The starting design is an antibody Fv that sits against a strand of NAD kinase (nadK) from Syntrophomonas wolfei. All structures and outcomes here are model predictions, untested by experiment.

Target: MKIILVNNRFKENTEKKAQEIAGQLSALNVEVIIDNGLDEPYAGTVDFIMVLGGDGTMLRAARRYGQRAIPVLGVNMGTVGFLSNIEINELAEYLPLILREEYSLEARMMLEVAVFQQQSLLTRVFCLNELLLRSNSPRMLSFALEISGQKLEPYRGDGLIVSTTTGSTAYSLSAGGPIADPQLDAFIVTPVASHIINKRPLVVSPEREISLHLLEEREAIIGIDGQIKMDFGAENRVLIKRAPHPLLMVNLKAKPFFTSIDRSLQRQ

Starting design: VH: QVQLQQWGAGLLKPSETLSLTCAVYGGSFSGYYWSWIRQPPGKGLEWIGEIYHYGSTNYNPSLKSRVTISVETSKNQFSLKLSSVTAADTAVYYCAREGFLEWSPYGMDVWGRGTLVTVSS VL: DIEMTQSPDSLAVSLGERATINCRSSQSVLYSSNNKNYLAWYQQNPGQPPKLLIYWASTRESGVPDRFSGSGSGTDFTLTISSLQAEDVAVYYCQQYYSTPRTFGQGTKVEIK

Backbone model:
């Protein structure tokens, strides 16, 4: 059995614990690859991904490995969030179940974000929470939103969020979007400080394609999961679709979403 | 082992329509841009246009009014039509695949053998 | 359109010596967000289609000999053949794939001196 152990050595002080866990797994004849964020993602075949840390570390793991259809377990290291399943002090208890593959999987929709220079594809990026379009200056943006080729009235304001249901409790919520059940597949489109009074948040079928481009020359940024920034200008366009594969989250311990909403949001 | 085979008429009269077809073997048709490029004898390369496997196209503006690229996905084929040809359209025509790695394009990694199309004067 | 200009137009080099080809784009082909230059180099032997040598300015395609290397960023790029072999006699093209239309340099003919 081969496992990737994901941590962030600059956040949550997880490096020492990752080495301890890798040692424990090696003693059980498990091959361990450590991904601390410094190197390229491991390219070889693996059976399981264990994320040590908070929601931010899970977001990076999802972007790196989510399209590979590998089970991903979130292990909380002290800060309660939405994406961890077990606590670090419970790992020894659940480890036999992990090794025997005695767990369920919960699918979480991801976004595929394709960035274009005019008509030329530059790159695709995947995200678990959201894409943010925002101004890179004090001036507001004027931009076009299209949903499956249907052009909406132009937007004017600070920007726009396109989130998954998992991302509904992140920046989308702060911008006035609804909390959504993460078991639903949908896009949530939330304006940021819109100057157009009829622009309300939209909940959109996951089968739609969402396109964004600027209507005036302005310097803007595309943010991915609050962790990646990409320059975005008048000659760029972004196309957003449901990613081909969901993130497969391991469920070892029941974590009731609705009864824990207030507690989880306070730690963000 | 992706391979491209191309065919079509090699001799045309002025005002006729150039028509070439390219078939894809040994690899996926889906997920790639498929291109046509031409090279007049003894001269450089000119990109004509491309098509995505779902039918979205991009054309060189210099040729756009005369060019149609189309796809037949069930046969893993794409084709070029260039209308109203003149002697200036005499060239070797190539089909090619735009390579894709690390979620980004990386240039044209597979090429057809080329088809010489001569337009009589 | 991004115009690609190569220099020299032709180059004669003794076997085993270094050949250097320059390429300049009229606009940057660097996407700063991923730090990739959307530039490729092709080799074309007489009577054959172009063959991809280098992509993203400096990465060798699989099966390309180590004597071929690419360098540069933004608008200025170089293809180097460190020790010219007889089979390297060809025309070399740079090409940008940052935007549409895709554009090629005019080509550089490399010959044995």
């Amino acid at each position: 059995m081969k496992i990737i152990l994901v941590n962030n050595r600059f956040k949550e002080n997880t490096e020492k614990k990752a080495q301890e866990i890798a040692g424990q797994l090696s003693a059980l004849n498990v091959e361990v690859i450590i991904d601390n964020g410094l190197d390229e993602p491991y390219a070889g075949t693996v059976d399981f991904i264990m994320v040590l840390g908070g929601d931010g570390t899970m977001l990076r793991a999802a972007r790196r490995y989510g399209q590979r259809a590998i089970p991903v377990l979130g292990v909380n290291m002290g800060t309660v969030g939405f994406l961890s399943n077990i606590e670090i002090n419970e790992l020894a208890e659940y480890l036999p179940l992990i090794l025997r593959e005695e767990y369920s999987l919960e699918a979480r929709m991801m976004l595929e974000v394709a960035v274009f220079q005019q008509q030329s594809l530059l790159t695709r990026v995947f995200c678990l929470n959201e894409l943010l379009l925002r101004s890179n200056s004090p001036r507001m943006l004027s931009f076009a939103l299209e949903i499956s080729g249907q052009k909406l009235e132009p937007y004017r304001g600070d920007g726009l969020i396109v989130s998954t249901t998992t991302g509904s409790t992140a920046y989308s919520l702060s911008a006035g979007g609804p909390i959504a059940d993460p078991q639903l597949d949908a896009f949530i489109v939330t304006p940021v400080a819109s100057h157009i009074i009829n622009k309300r948040p939209l909940v959109v079928s996951p089968e739609r394609e969402i396109s964004l481009h600027l209507l005036e020359e302005r310097e803007a940024i595309i943010g991915i999961d609050g962790q990646i920034k990409m320059d975005f200008g008048a000659e760029n366009r972004v196309l957003i679709k449901r990613a081909p594969h969901p993130l497969l989250m391991v469920n070892l311990k029941a974590k009731p979403f609705f009864t824990s909403i207030d507690r989880s949001l306070q730690r963000q | 082992q992706v391979q491209l085979q191309q065919w079509g008429a090699g001799l045309l009269k002025p005002s006729e329509t150039l028509s070439l077809t390219c078939a894809v073997y040994g690899g996926s048709f889906s997920g790639y841009y498929w291109s046509w490029i031409r090279q007049p004898p003894g001269k450089g390369l000119e990109w004509i246009g491309e098509i995505y496997h779902y039918g979205s196209t991009n054309y060189n503006p210099s040729l756009k009014s005369r060019v149609t690229i189309s796809v037949e996905t069930s046969k893993n084929q794409f084709s070029l039509k260039l209308s109203s040809v003149t002697a200036a359209d005499t060239a070797v025509y190539y089909c090619a695949r735009e390579g894709f790695l690390e979620w980004s394009p990386y240039g044209m990694d597979v090429w057809g053998r080329g088809t010489l199309v001569t337009v009589s004067s | 359109d991004i115009e690609m200009t190569q220099s020299p137009d032709s180059l004669a080099v003794s076997l085993g010596e270094r050949a250097t080809i320059n390429c300049r784009s009229s606009q940057s082909v660097l996407y700063s967000s991923n730090n990739k230059n959307y530039l490729a180099w092709y080799q074309q032997n007489p009577g054959q289609p172009p063959k991809l040598l280098i992509y993203w300015a400096s990465t060798r395609e699989s099966g390309v000999p180590d004597r071929f290397s690419g360098s540069g960023s933004g608008t200025d790029f170089t293809l180097t053949i460190s020790s010219l072999q007889a089979e390297d006699v060809a025309v070399y093209y740079c090409q940008q794939y940052y935007s549409t239309p895709r554009t090629f340099g005019q080509g550089t003919k490399v010959e044995i001196k």

Numbering is sequential along each chain, and binder residues are marked heavy or light. The interface centers on target S120 to R124. Heavy W103 pairs backbone to backbone with target R124, heavy Y52 hydrogen-bonds to that arginine, and heavy F100 lies against it and target L121. Light Y31, Y38 and Y98 surround target L122, while light R102 hydrogen-bonds to target S120.

## Heavy 54 and 56

Problem: What does heavy Y54S/S56I do?

Solution: The mutant probably ranks lower, so the starting design remains the baseline. Neither position holds a steady target contact before or after. Light T100 loses its packing against target S120, which suggests an indirect effect.

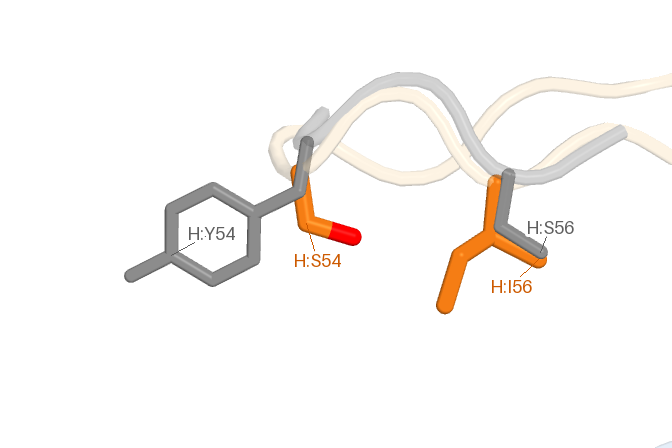
Heavy Y54S/S56I, with no target residue near enough to draw; close-ups show old side chains in gray, new ones in orange and target residues in blue. Here and below, any dashes link polar atoms that lie close in one sampled model; the text goes by what most predictions agree on, which may be fewer bonds.

## Heavy 31 and 54 with threonine

Problem: How does heavy G31T/Y54S fare?

Solution: The predicted effect is probably negative, and the baseline stands. Threonine adds a small branched side chain that only grazes target R124, while heavy 54 stays out of contact. These contacts do not explain the result.

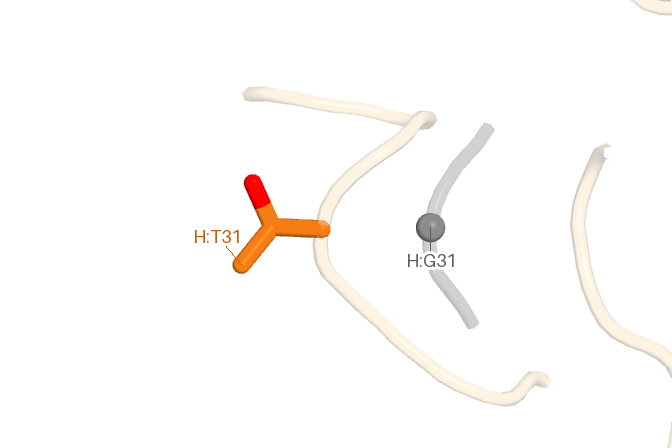
Heavy G31T, with no target residue close enough to show.

## Heavy 50 and 54, light 102

Problem: What follows from heavy E50S/Y54S with light R102W?

Solution: The ranking is about the same, and nothing is kept. Tryptophan, which can donate a hydrogen bond as arginine does, preserves the bond to target S120. Neither heavy position engages the target in either form.

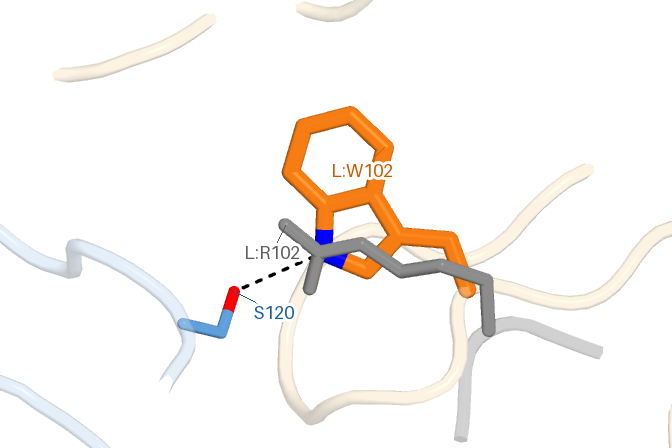
Light R102W beside target S120.

## Heavy 31 and 54 with glutamate

Problem: Does heavy G31E/Y54S change the prediction?

Solution: It is predicted to strengthen binding and becomes the baseline. Heavy E31 brushes target R124, where glycine had no steady contact, and heavy S54 stays clear. The mutant differs from heavy G31T/Y54S only at 31, so glutamate is preferred to threonine here. Attraction to the arginine is a plausible reason, though the contact is faint.

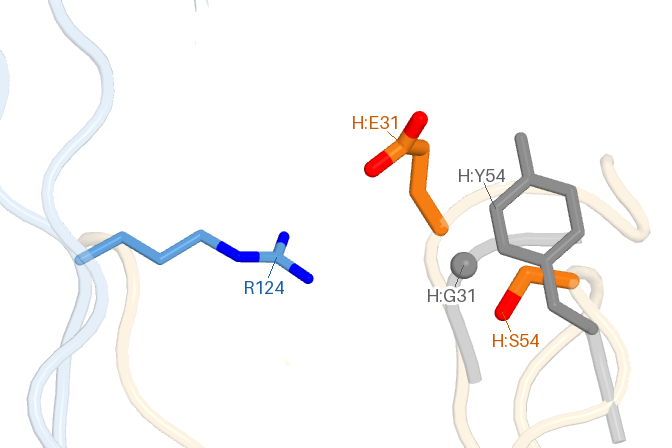
Heavy G31E/Y54S with target R124.

## Heavy 102, light 34 and 99

Problem: What is the effect of heavy E102H with light N34F/S99T?

Solution: It is computed to be slightly favorable, and all three mutations carry forward. Heavy H102, in CDR-H3, hydrogen-bonds to target E40 and rests against E40 and P41. The former glutamate made no steady contact, perhaps because like charges repel. Light F34 turns asparagine's glancing touch on target T123 into packing against T123, I228 and M230, a largely nonpolar patch. Light 99 remains peripheral.

Elsewhere, heavy E31 gains a backbone hydrogen bond to target R124, heavy W103 shifts from target F126 to V125, and heavy S104 loses its bonds to target L122 and T123. No single mutation can be credited.

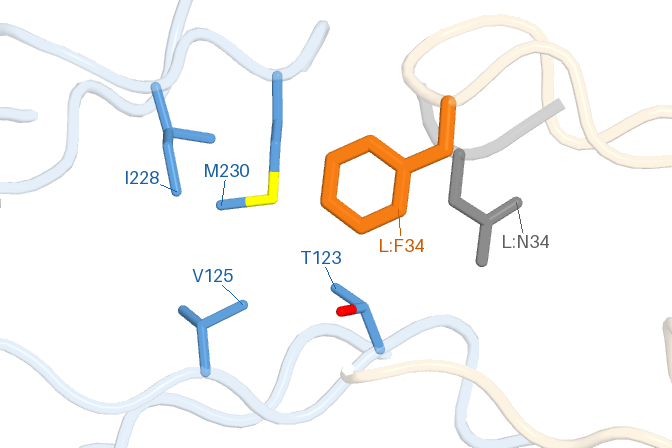
Light N34F among target T123, V125, I228 and M230.

## Heavy 104 and light 99

Problem: Where does heavy S104T with light T99K rank?

Solution: It is about level with the baseline, which stays. Heavy T104 skims target L122 and T123, and the longer light K99 reaches target Q117. Meanwhile heavy H102 loses its hydrogen bond to target E40 and light F34 leaves target I228, so gains and losses may cancel.

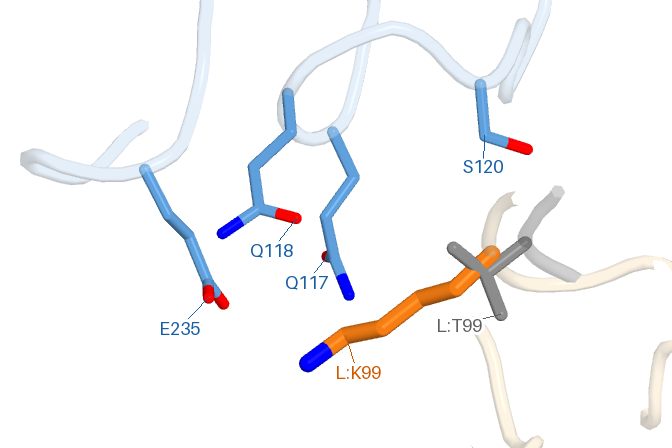
Light T99K with target Q117, Q118, S120 and E235.

## Heavy 31, 50 and 54

Problem: What happens with heavy E31G/E50T/S54E?

Solution: This mutant is predicted to weaken binding and is dropped. Heavy G31 keeps the backbone bond to target R124 and removes a like charge near target E112. Heavy E54 gains a salt bridge to target K241, and heavy 50 remains out of contact. These changes look helpful and leave the loss unexplained.

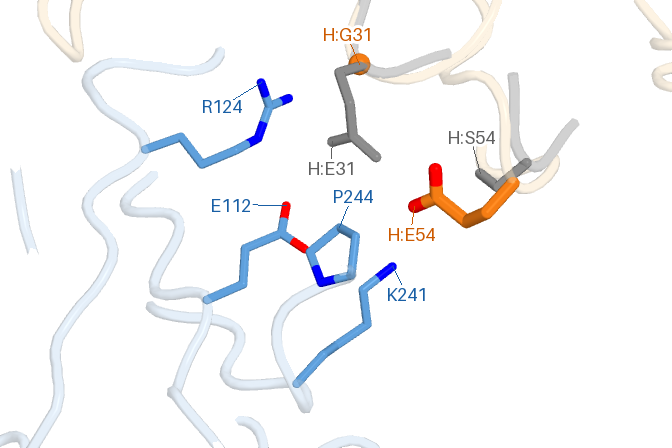
Heavy E31G/S54E with target E112, R124, K241 and P244.

## Heavy 56

Problem: Does heavy S56D matter?

Solution: The predicted effect is neutral, so serine stays. Neither side chain has a steady target partner. Elsewhere, heavy E31 gains a salt bridge to target R124, while heavy H102 loses its packing against target P41.

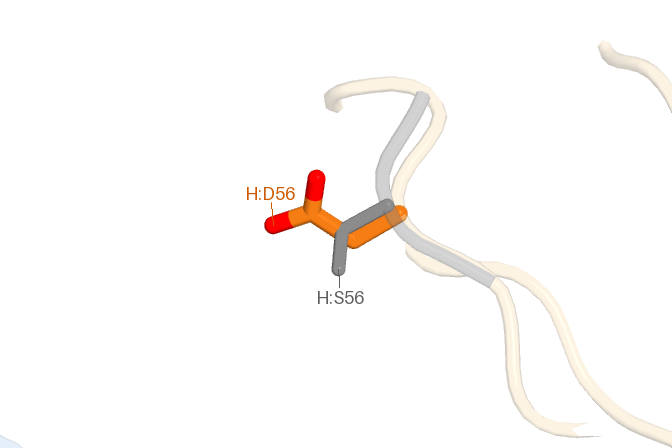
Heavy S56D, with no target residue within drawing distance.

## Heavy 101 and light 34

Problem: How does heavy L101K with light F34Y compare?

Solution: It ranks slightly higher and becomes the baseline. Light Y34 keeps the ring against target T123 and M230 and adds a hydrogen bond to T123, although packing with target I228 is lost. Tyrosine's hydroxyl plausibly suits this polar edge of the patch. Heavy 101 has no steady contact either way, but its contribution cannot be excluded.

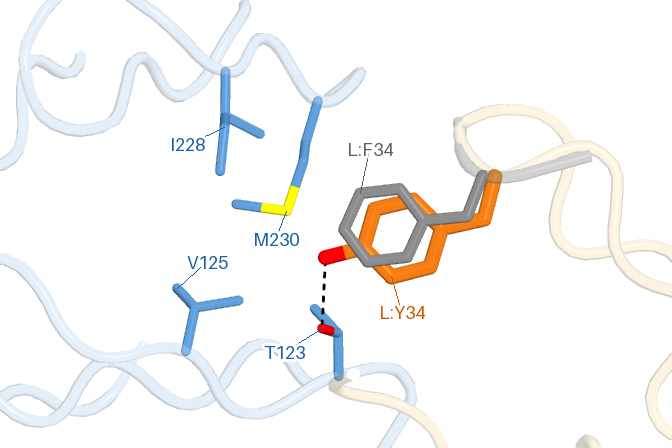
Light F34Y with target T123, V125, I228 and M230.

## Heavy 31 and 54 with glycine

Problem: What does heavy E31G/S54E do on this baseline?

Solution: Predicted binding is essentially unchanged, and neither mutation is kept. Heavy 31 loses its backbone bond to target R124, heavy E54 just reaches target K241, and heavy Y52 gains packing against target R124. Heavy E31 thus seems dispensable here. Heavy E50T may explain the triple mutant's earlier loss, though the baselines differ.

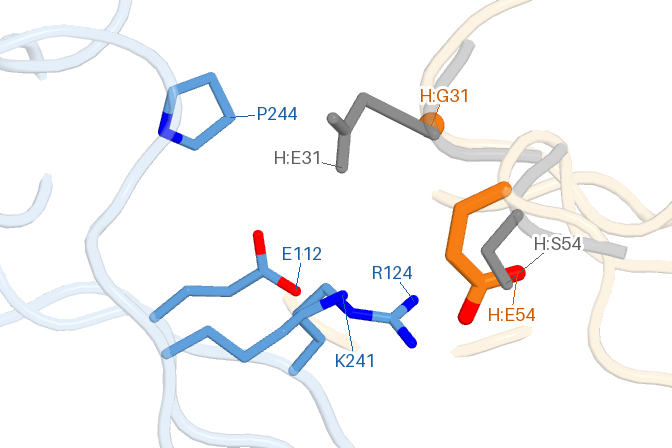
Heavy E31G/S54E shown with target E112, R124, K241 and P244.

## Heavy 54 and 100, light 100

Problem: What comes of heavy S54E/F100L with light T100L?

Solution: The mutant roughly ties with the baseline and is set aside. Heavy L100 makes only marginal contact with target L121 and R124, where the larger ring packed. Light L100 extends its packing from target S120 to Q119, possibly compensating, while heavy E54 finds no steady partner. Several hydrogen bonds elsewhere are lost, and heavy S104 regains its bond to target T123.

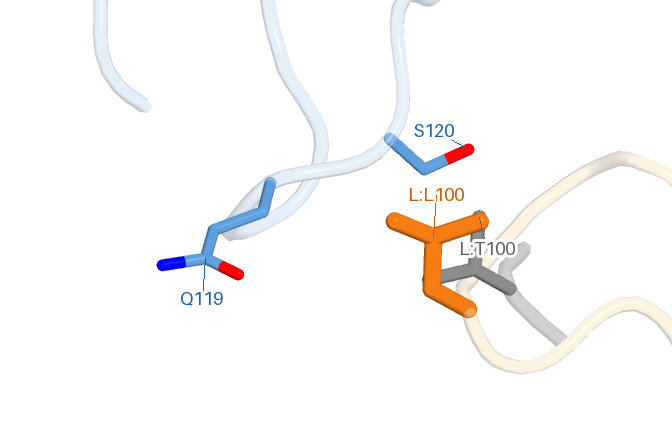
Light T100L beside target Q119 and S120.

## Heavy 54

Problem: What does heavy S54E do alone?

Solution: It is computed to be neutral, and serine remains. Glutamate forms a salt bridge with target K241 where serine had no steady contact, but it also approaches target E209. Repulsion may offset the attraction.

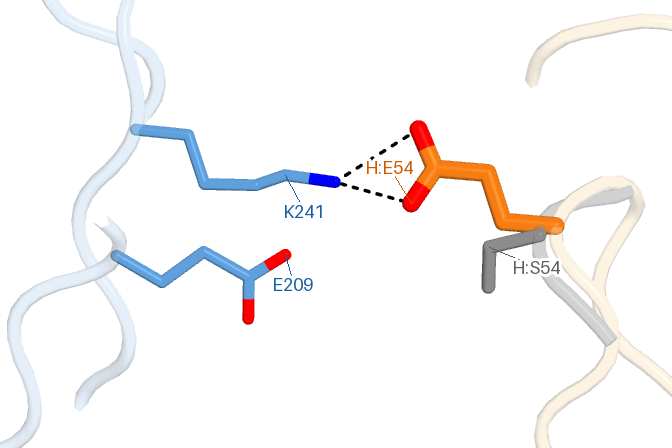
Heavy S54E with target E209 and K241.

## Light 34

Problem: How does the design respond to light Y34L?

Solution: Its rank hardly moves, and tyrosine is retained. Leucine gives up the hydrogen bond and packing, leaving a faint touch on target T123, while heavy Y52 gains packing against target R124. The tyrosine's contacts therefore appear nonessential.

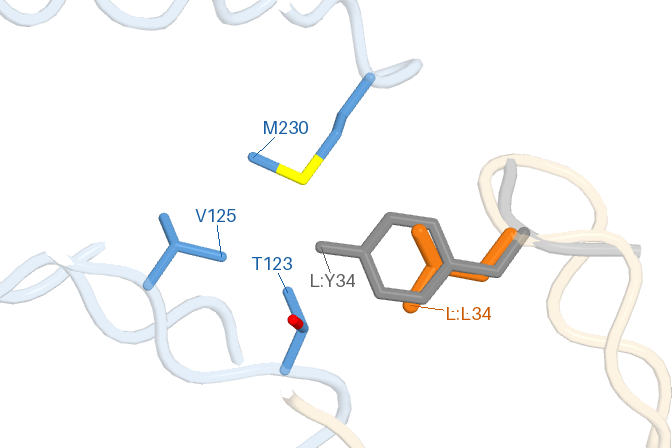
Light Y34L with target T123, V125 and M230.

## Light 32 and 99

Problem: What is predicted for light S32R/T99K?

Solution: There is no clear change, and the baseline holds. Light R32 converts a glancing contact with target D231 into a salt bridge. Light K99 lies against target Q117 and pairs with target E235. Such charge pairs may barely repay the cost of shedding water.

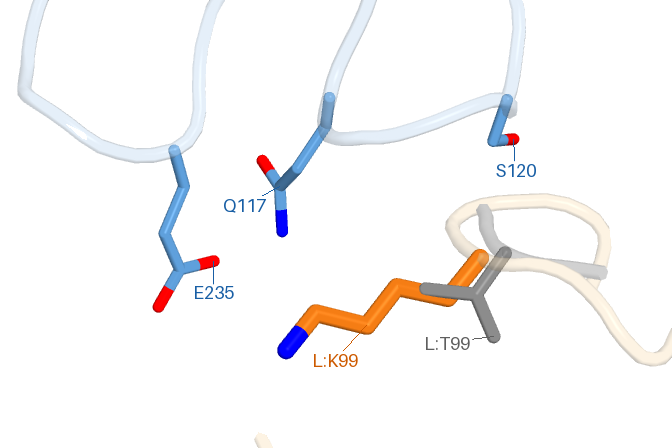
Light T99K with target Q117, S120 and E235.

## The final design

The best design carries heavy G31E/Y54S/L101K/E102H and light N34Y/S99T. It ranks far higher than the start, and its interface is predicted with confidence.

Final design: VH: QVQLQQWGAGLLKPSETLSLTCAVYGGSFSEYYWSWIRQPPGKGLEWIGEIYHSGSTNYNPSLKSRVTISVETSKNQFSLKLSSVTAADTAVYYCAREGFKHWSPYGMDVWGRGTLVTVSS VL: DIEMTQSPDSLAVSLGERATINCRSSQSVLYSSYNKNYLAWYQQNPGQPPKLLIYWASTRESGVPDRFSGSGSGTDFTLTISSLQAEDVAVYYCQQYYTTPRTFGQGTKVEIK

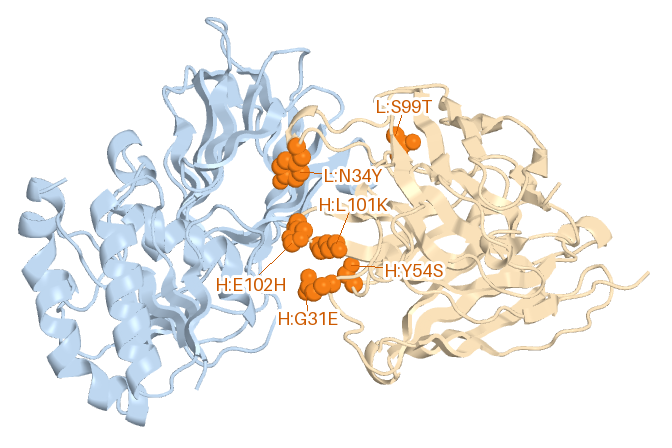
The final complex, with the target pale blue, the binder pale orange and side chains that differ from the start as orange spheres.

The predictions favor a binder that covers target S120 to R124 with aromatic side chains and hydrogen bonds. Heavy W103 and Y52 hold target R124, while light Y31, Y38 and Y98 enclose target L122. None of these is mutated, so their importance is inferred from contacts. At light 102, arginine and tryptophan both supply a hydrogen bond to target S120.

Around this core, the favored combinations place histidine at heavy 102 by target E40, tyrosine at light 34 by target T123 and M230, and glutamate at heavy 31 near target R124. The latter two appear replaceable in the final background. The combinations to avoid are heavy E31G/E50T/S54E and probably heavy Y54S/S56I and G31T/Y54S. Extra salt bridges to target K241, D231 or E235 bring no predicted gain.